Editing an antibody Fv against a plant SWIB/MDM2 domain

The target is the SWIB/MDM2 domain of Arabidopsis thaliana zinc finger CCCH domain-containing protein 19: SDETMEWASKELLDLVVHMRRGDRSFLPMLEVQTLLLAYIKRYNLRDPRRKSQVICDSRLQNLFGKSHVGHFEMLNLLDSHFLK

The starting heavy and light chains, each numbered sequentially: VH: QVQLVQSGAEVKKPGASVKVSCKAFGYTFTKYYMHWVRQAPGQGLEWVGWINPENGNTNYAQKFQGRVTMTRDTSISTAYMELSRLRSDDTAVYYCARSEDNDRIFDIWGQGTMVTVSS VL: DIQMTQSPSSVSASVGDRVTIACRASESIRLLLNWYQQRPGKAPQLLIYAVMFDMSGVPSRFSGSGSGTDFTLTINSLQPEDFATYYCQQVYSRRPTFGGGTKLEIK

A model of the two together, with the target as the first chain:
Amino acid sequence: SDETMEWASKELLDLVVHMRRGDRSFLPMLEVQTLLLAYIKRYNLRDPRRKSQVICDSRLQNLFGKSHVGHFEMLNLLDSHFLK
Amino acid sequence: QVQLVQSGAEVKKPGASVKVSCKAFGYTFTKYYMHWVRQAPGQGLEWVGWINPENGNTNYAQKFQGRVTMTRDTSISTAYMELSRLRSDDTAVYYCARSEDNDRIFDIWGQGTMVTVSS
Amino acid sequence: DIQMTQSPSSVSASVGDRVTIACRASESIRLLLNWYQQRPGKAPQLLIYAVMFDMSGVPSRFSGSGSGTDFTLTINSLQPEDFATYYCQQVYSRRPTFGGGTKLEIK
């Protein structure tokens, strides 16, 4: 695809490409949200003291701009990362 | 230990009002929304509304607009729900529940308060 | 308000069985769906939030899945303590609503 006309931000595409082994094809918001939850579960990023909170690794910190983010908060923050 | 302790059972006549209390223990009361949920005998769960204890803001289910008032007293970590103009179909167990992650995860519930409305 | 429809309304099963409970929303709630367990005479207890994240102490036999409008709770290898009523709840809107419940009874 054309990099200047990508459907998502660089930060979101980094997550998508990582989870989909290089596939940058468009994903609807709901599928992206599901991928994000799978990522959090795969890398065990829940705060053990407050399970509703995610301790962002470097990738999620680039994506959300925060070191900690709520599960539902992060799903809402994804809107700004969809460019089309 | 985090817990919510509710006031005791109430028996009321139609047309009366009831005020149920919910006292919070073991956490910072103002940091979590407080919800009220009711359950009529043998029936499912019905959300009544929430209060933000920090500022007193409320949001009520449409069905209860005009009949319910939710308040709190932060000095004693206690939330209240008052339901007016009671009818027999208001007979239910009324639960308080706190929420985390804004207003979305109801992780701790009170023991419930039975309110019986009968003539 | 967003309607939540659970099915079945009741199910009879034996210890060791696998049970699946369905929940359908009247419009997309994305992934903002919680599951509760309520034992007779007790307050509801949160089991799973955001479709698939278990609360502390919830056995691994409980799992949730789904997205958008269609969601399921699956209980593998039922235990005696699992006989209860289960509720889904949407928290997508600021006025959350519950499903009608699914009563799981001993066969």

Every structure and binding effect described here is computed, and none is measured.

1. What does heavy R104->H / light R30->Y do to the starting design? Prediction: it scores about level, so the start remains the incumbent. Light R30 only grazes target L30, Q33, N76 and D79, whereas tyrosine rests against target Q33 and L75. Heavy 104 has no steady contact in either form. Light D54 loses a backbone hydrogen bond to target R46, which may offset the new packing.

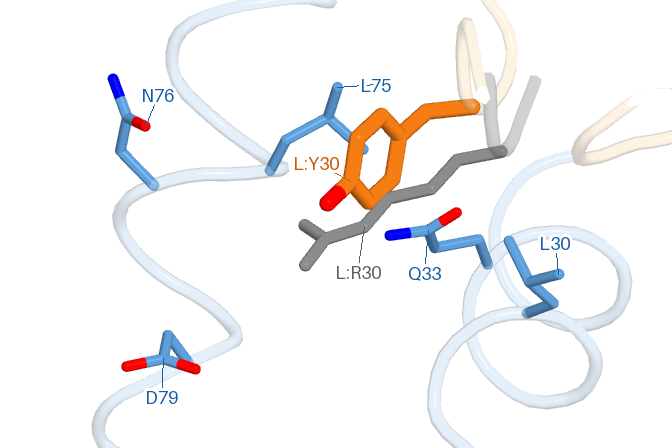
Light R30->Y near target L30, Q33, L75, N76 and D79, with the old side chain gray, the new one orange and target residues blue. Only one of the repeated predictions is pictured each time, with dashes for its possible hydrogen bonds; the text goes by what most predictions agree on, which may be fewer bonds.

2. How does heavy Y32->N fare? Prediction: binding is expected to stay much the same, and the incumbent stands. Neither side chain holds on to the target. Heavy D101 and D103 gain contacts with target R50, including a salt bridge from D103, but these bring no evident advantage.

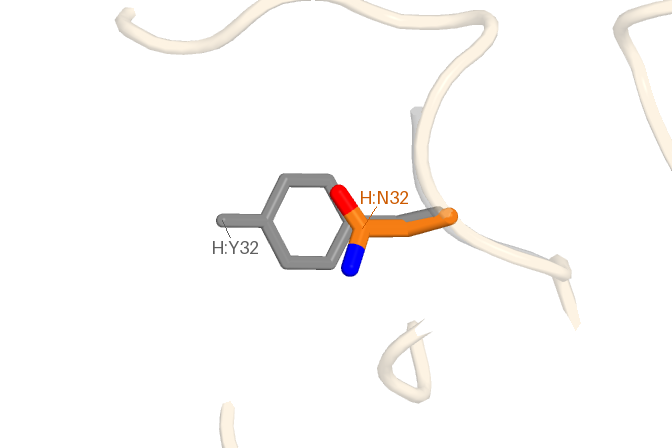
Heavy Y32->N, with the old binder laid onto the new pose and no target residue near enough to draw.

3. What if an aromatic ring changes places, through light A50->W / F53->V? Prediction: the design scores below the incumbent. Light F53 had lain against target L37, I40, K41, R46 and H71, while light A50 just brushed L37. The new complex cannot be modelled reliably, so lost phenylalanine packing and crowding by tryptophan are both only possibilities.

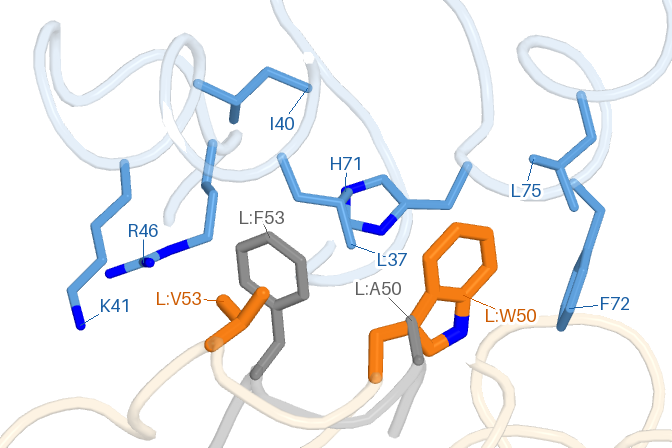
Light A50->W / F53->V with target L37, I40, K41, R46, H71, F72 and L75.

4. Does trading one hydrophobic residue for another, light M52->I, matter? Prediction: it is predicted to strengthen binding and becomes the incumbent. Isoleucine keeps the contact with target L37 and adds packing and a backbone hydrogen bond to target K41. Its stiffer, branched side chain may seat the loop more snugly against this helix.

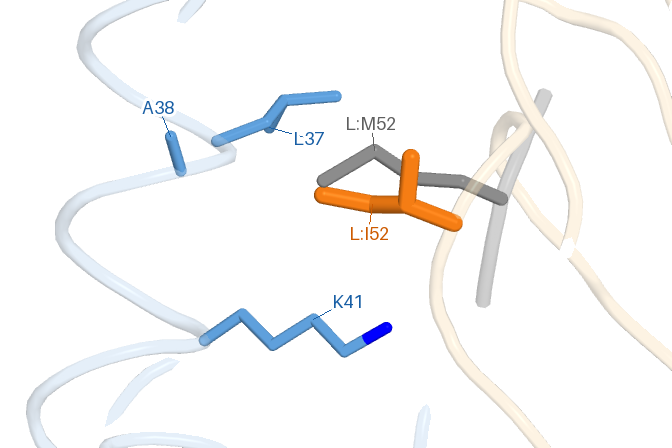
Light M52->I beside target L37, A38 and K41.

5. What follows from removing a charge with heavy D103->S? Prediction: the design scores alongside the incumbent and is set aside. Aspartate has no lasting target contact, and serine merely skims target S52. Changes elsewhere may cancel: light D54 gains a salt bridge to target K41, while light Y49 loses its hydrogen bond to the backbone of target K51.

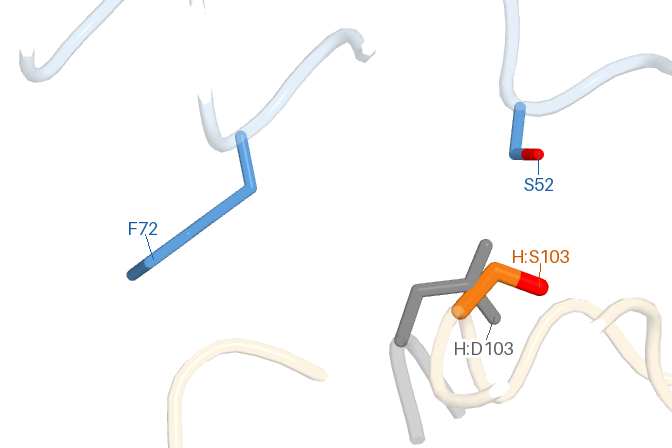
Heavy D103->S near target S52 and F72.

6. How does the target receive the glutamines of light F53->Q / M55->Q? Prediction: the pair scores far below the incumbent. Light Q53 hydrogen-bonds to the backbone of target L37 and still meets H71, but gives up the ring's packing against target L37, I40, K41 and R46. Light Q55 loses methionine's contact with target K51. Lost nonpolar contact is a plausible cause, though neither edit is tested alone.

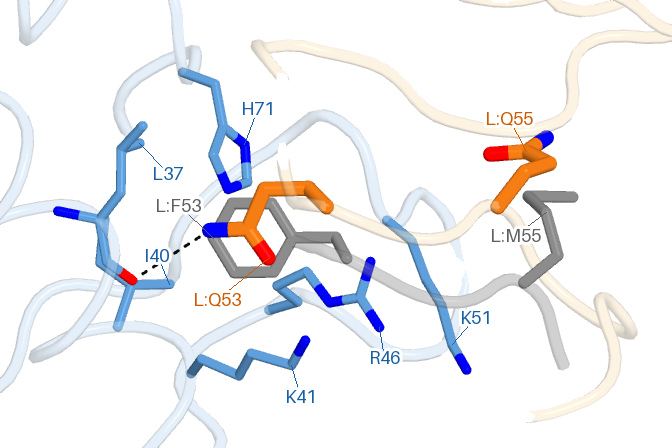
Light F53->Q / M55->Q with target L37, I40, K41, R46, K51 and H71.

7. What about light L31->V / I52->E? Prediction: these edits are predicted to weaken binding greatly and are dropped. Light L31 had leaned on target Q33 and L37, and light I52 on target L37 and K41. No dependable pose emerges to explain the result. Glutamate might pair with the lysine, but a charge beside the leucine could be costly.

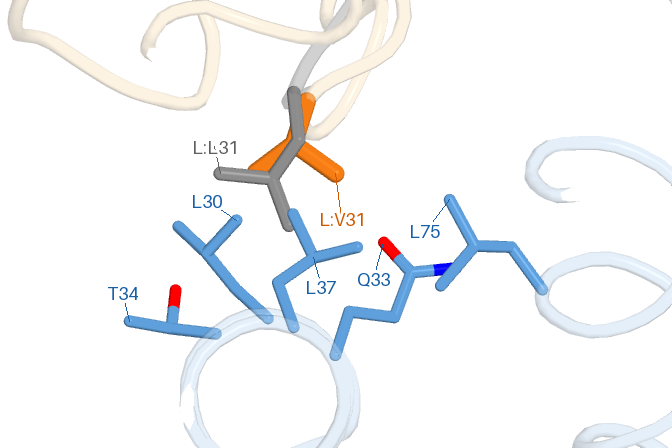
Light L31->V among target L30, Q33, T34, L37 and L75.

8. Where does light I29->V / I52->M / M55->D land? Prediction: about even with the incumbent, which stays. Light 29 makes no steady contact either way. Methionine at light 52 keeps the backbone hydrogen bond to target K41 but loses the packing there, while light D55 replaces packing on target K51 with a salt bridge. A loss and a gain may be balancing.

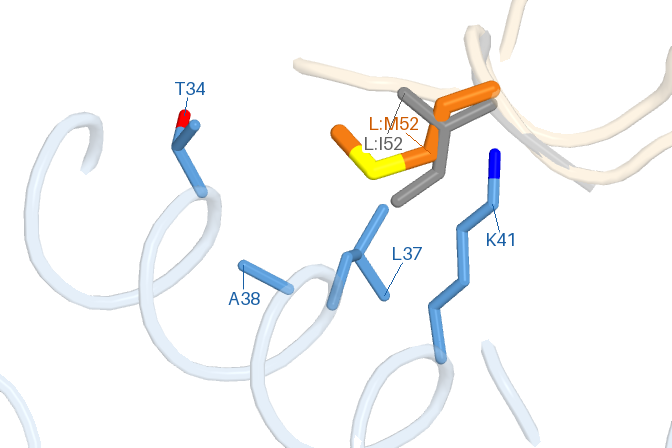
Light I52->M beside target T34, L37, A38 and K41.

9. What happens when earlier edits meet in heavy D103->S / light L31->V? Prediction: the combination is predicted to boost binding and takes over as incumbent. Valine retains target Q33 and L37 and also reaches L75. Since the serine edit alone changes little in design 5, valine's fit between these helical residues probably supplies the gain. That also makes light I52->E the likelier culprit in design 7.

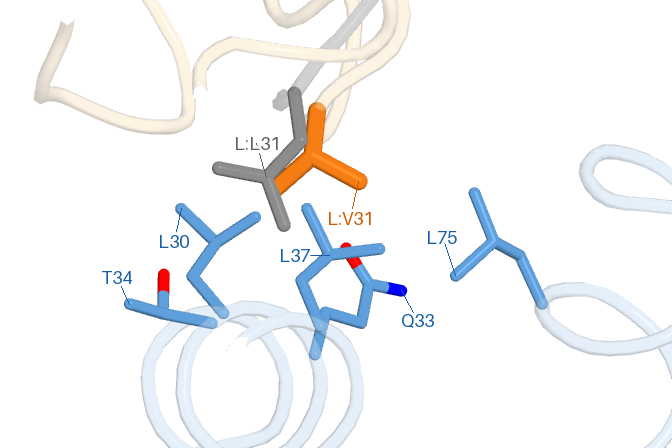
Light L31->V with target L30, Q33, T34, L37 and L75.

10. What comes of adding negative charge with heavy N102->D / light R30->E? Prediction: the design scores above the incumbent and replaces it. Light R30 had touched target Q33 and L75 and hydrogen-bonded to N76; glutamate lies against target L30 and Q33. Heavy 102 has no steady contact before or after. The contacts offer no clear explanation, though extra negative charge may suit a site rich in lysine and arginine.

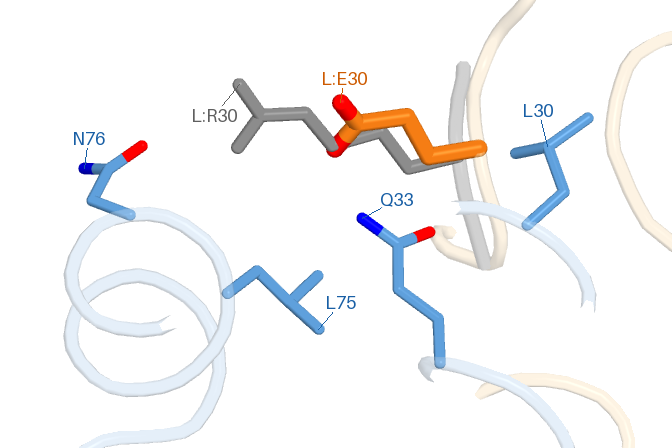
Light R30->E near target L30, Q33, L75 and N76.

11. How do the larger side chains of light Y49->W / A50->I fare? Prediction: computed binding hardly moves, and the incumbent holds. Light I50 settles against target L37 and H71, which alanine only brushed. Light W49 stays on target K51 and bonds to its backbone, but loses tyrosine's hydrogen bond to target R46 and its packing on H71. This looks like an even trade.

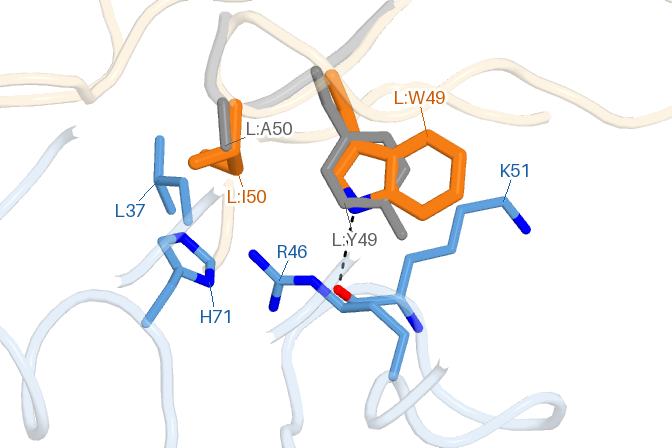
Light Y49->W / A50->I with target L37, R46, K51 and H71.

12. What is the effect of light E30->R / V31->I? Prediction: the pair is predicted to diminish binding and is not kept. Isoleucine meets the same target residues as valine. Arginine regains target L75 and N76 but leaves target L30, and heavy E100 loses its salt bridge to target K51. Either the restored positive charge or the added bulk could be responsible.

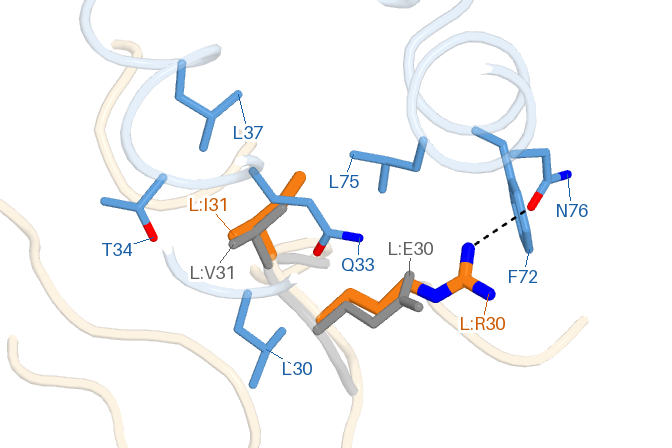
Light E30->R / V31->I among target L30, Q33, T34, L37, F72, L75 and N76.

13. What does replacing an acid with a ring, heavy D107->Y, bring? Prediction: this single edit scores far below the incumbent. Aspartate had nestled against target K51 and formed a salt bridge with it; with tyrosine, the binder cannot be placed with confidence. The likely reading is that this lysine favors a compact, negative partner here.

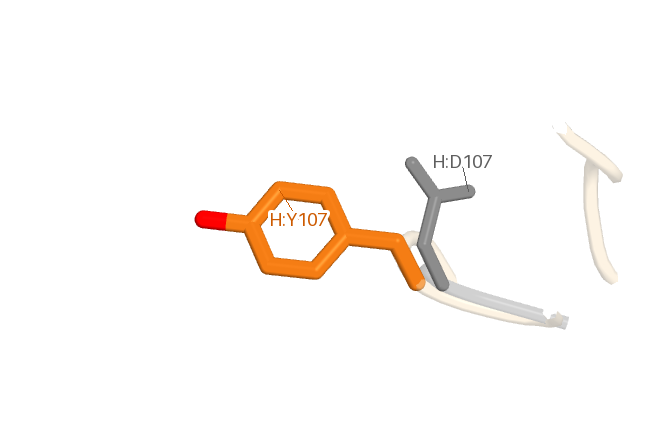
Heavy D107->Y, with the old binder laid onto the new pose and no target residue within drawing distance.

14. And light E30->R / D54->H? Prediction: the edits are predicted to weaken binding, leaving the incumbent in place. Arginine makes the same contacts as in design 12. Light D54 had a salt bridge to target K41 and a backbone hydrogen bond to target R46, but histidine scarcely reaches either. Both edits remove an acid, which fits a preference for negative charge without isolating either position.

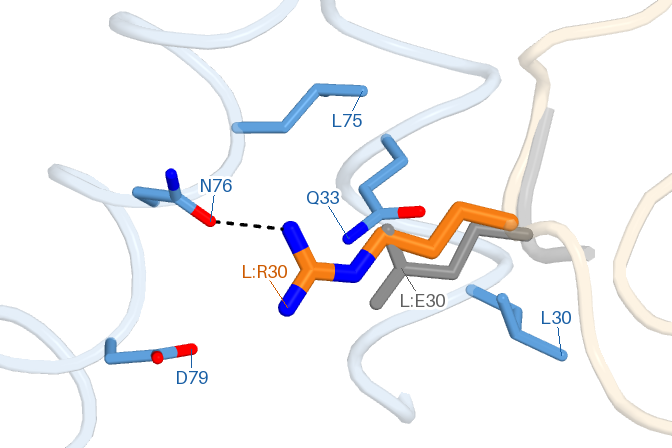
Light E30->R near target L30, Q33, L75, N76 and D79.

15. How does light F53->T / D54->K compare? Prediction: it scores below the incumbent. Threonine reduces phenylalanine's broad packing to a glancing contact with target R46. Lysine puts a positive charge close to target K41, where aspartate had made a salt bridge. Lost packing and repulsion may both contribute.

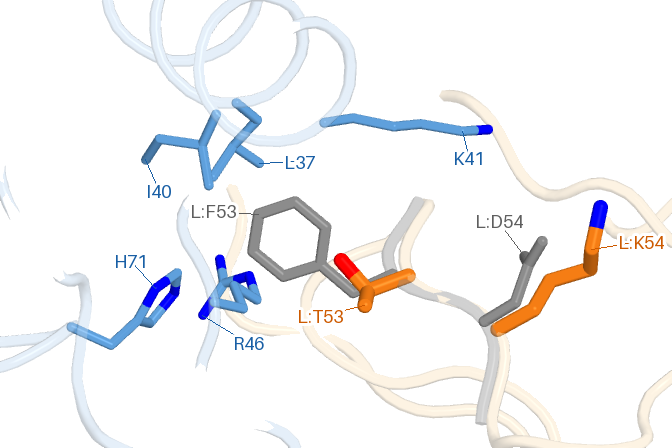
Light F53->T / D54->K with target L37, I40, K41, R46 and H71.

16. What should we expect of heavy D101->Y / light S28->I? Prediction: the pair is predicted to diminish binding sharply and is discarded. Heavy Y101 hydrogen-bonds to target R50 and spreads over R50, S52 and Q53, but aspartate's salt bridge to R50 is gone, as is that between heavy E100 and target K51. Light 28 loses a faint contact with target L30. The added packing apparently cannot make up for these losses.

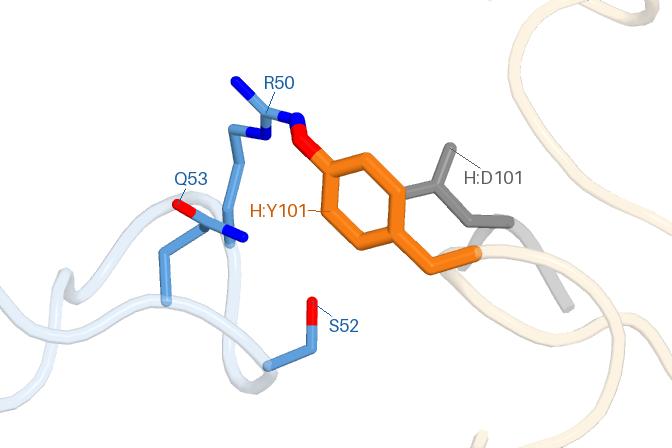
Heavy D101->Y beside target R50, S52 and Q53.

17. Where does heavy Y32->V / heavy E100->Y / light V91->G stand? Prediction: it scores far below the incumbent. Heavy E100 had a salt bridge to target K51 and hydrogen bonds to K51 and S52, light V91 rested on target F72, and heavy Y32 had no steady partner. Losing the glutamate's network is a reasonable suspect, but the new pose is too uncertain to say, and the edits come together.

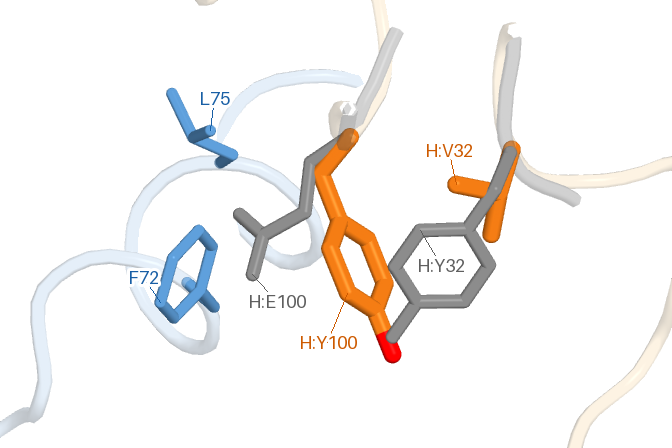
Heavy E100->Y / Y32->V with target F72 and L75, the old binder laid onto the new pose.

18. What does light M55->D / V91->E / R95->S do? Prediction: it scores slightly above the incumbent and succeeds it. Light D55 exchanges packing on target K51 for a salt bridge. Light E91 keeps target F72 and adds a hydrogen bond to H71, while light 95 has no steady contact either way. Heavy D102 now engages target G70 and H71. Salt bridges lost from heavy E100 to target K51 and from light D54 to target K41 may limit the gain.

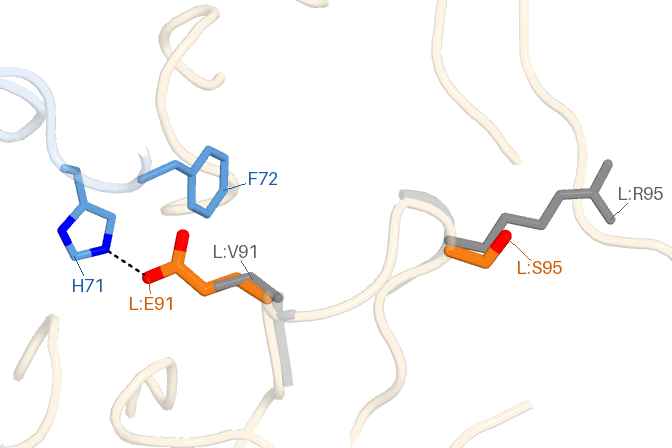
Light V91->E / R95->S with target H71 and F72.

Design 18 is the best overall and scores far above the start, with a confidently predicted interface. It carries heavy N102->D / D103->S and light R30->E / L31->V / M52->I / M55->D / V91->E / R95->S.

Its sequences are: VH: QVQLVQSGAEVKKPGASVKVSCKAFGYTFTKYYMHWVRQAPGQGLEWVGWINPENGNTNYAQKFQGRVTMTRDTSISTAYMELSRLRSDDTAVYYCARSEDDSRIFDIWGQGTMVTVSS VL: DIQMTQSPSSVSASVGDRVTIACRASESIEVLLNWYQQRPGKAPQLLIYAVIFDDSGVPSRFSGSGSGTDFTLTINSLQPEDFATYYCQQEYSRSPTFGGGTKLEIK

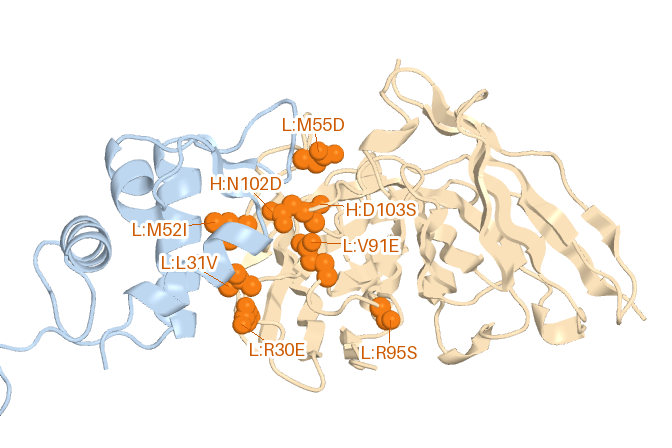
The whole final complex, with the target pale blue, the binder pale orange and side chains that differ from the start as orange spheres.

What, then, does this target want from a binder? Along its helices, the predictions favor well-fitted hydrophobic side chains: phenylalanine at light 53 across target L37, I40 and K41, isoleucine at light 52 against target L37 and K41, and valine at light 31 among target Q33, L37 and L75. Light L32, never edited, covers target H71, F72 and L75.

Around the target's basic loop, the predictions favor acids. Heavy E100 pairs with target R50 and hydrogen-bonds to K51 and S52, while heavy D107 and light D55 pair with target K51. Of these, only heavy D107 is tested alone. Acids at light 30, 54 and 91 and heavy 102 also belong to the favored design, though their support comes from combined edits.

The predictions argue against shrinking light F53, replacing the acids at heavy 100, 101 or 107 with tyrosine, and probably against glutamate at light 52 or a positive charge at light 30 or 54. They favor keeping the hydrophobic patch snug and the acidic partners in place over adding bulk simply to touch more of the target.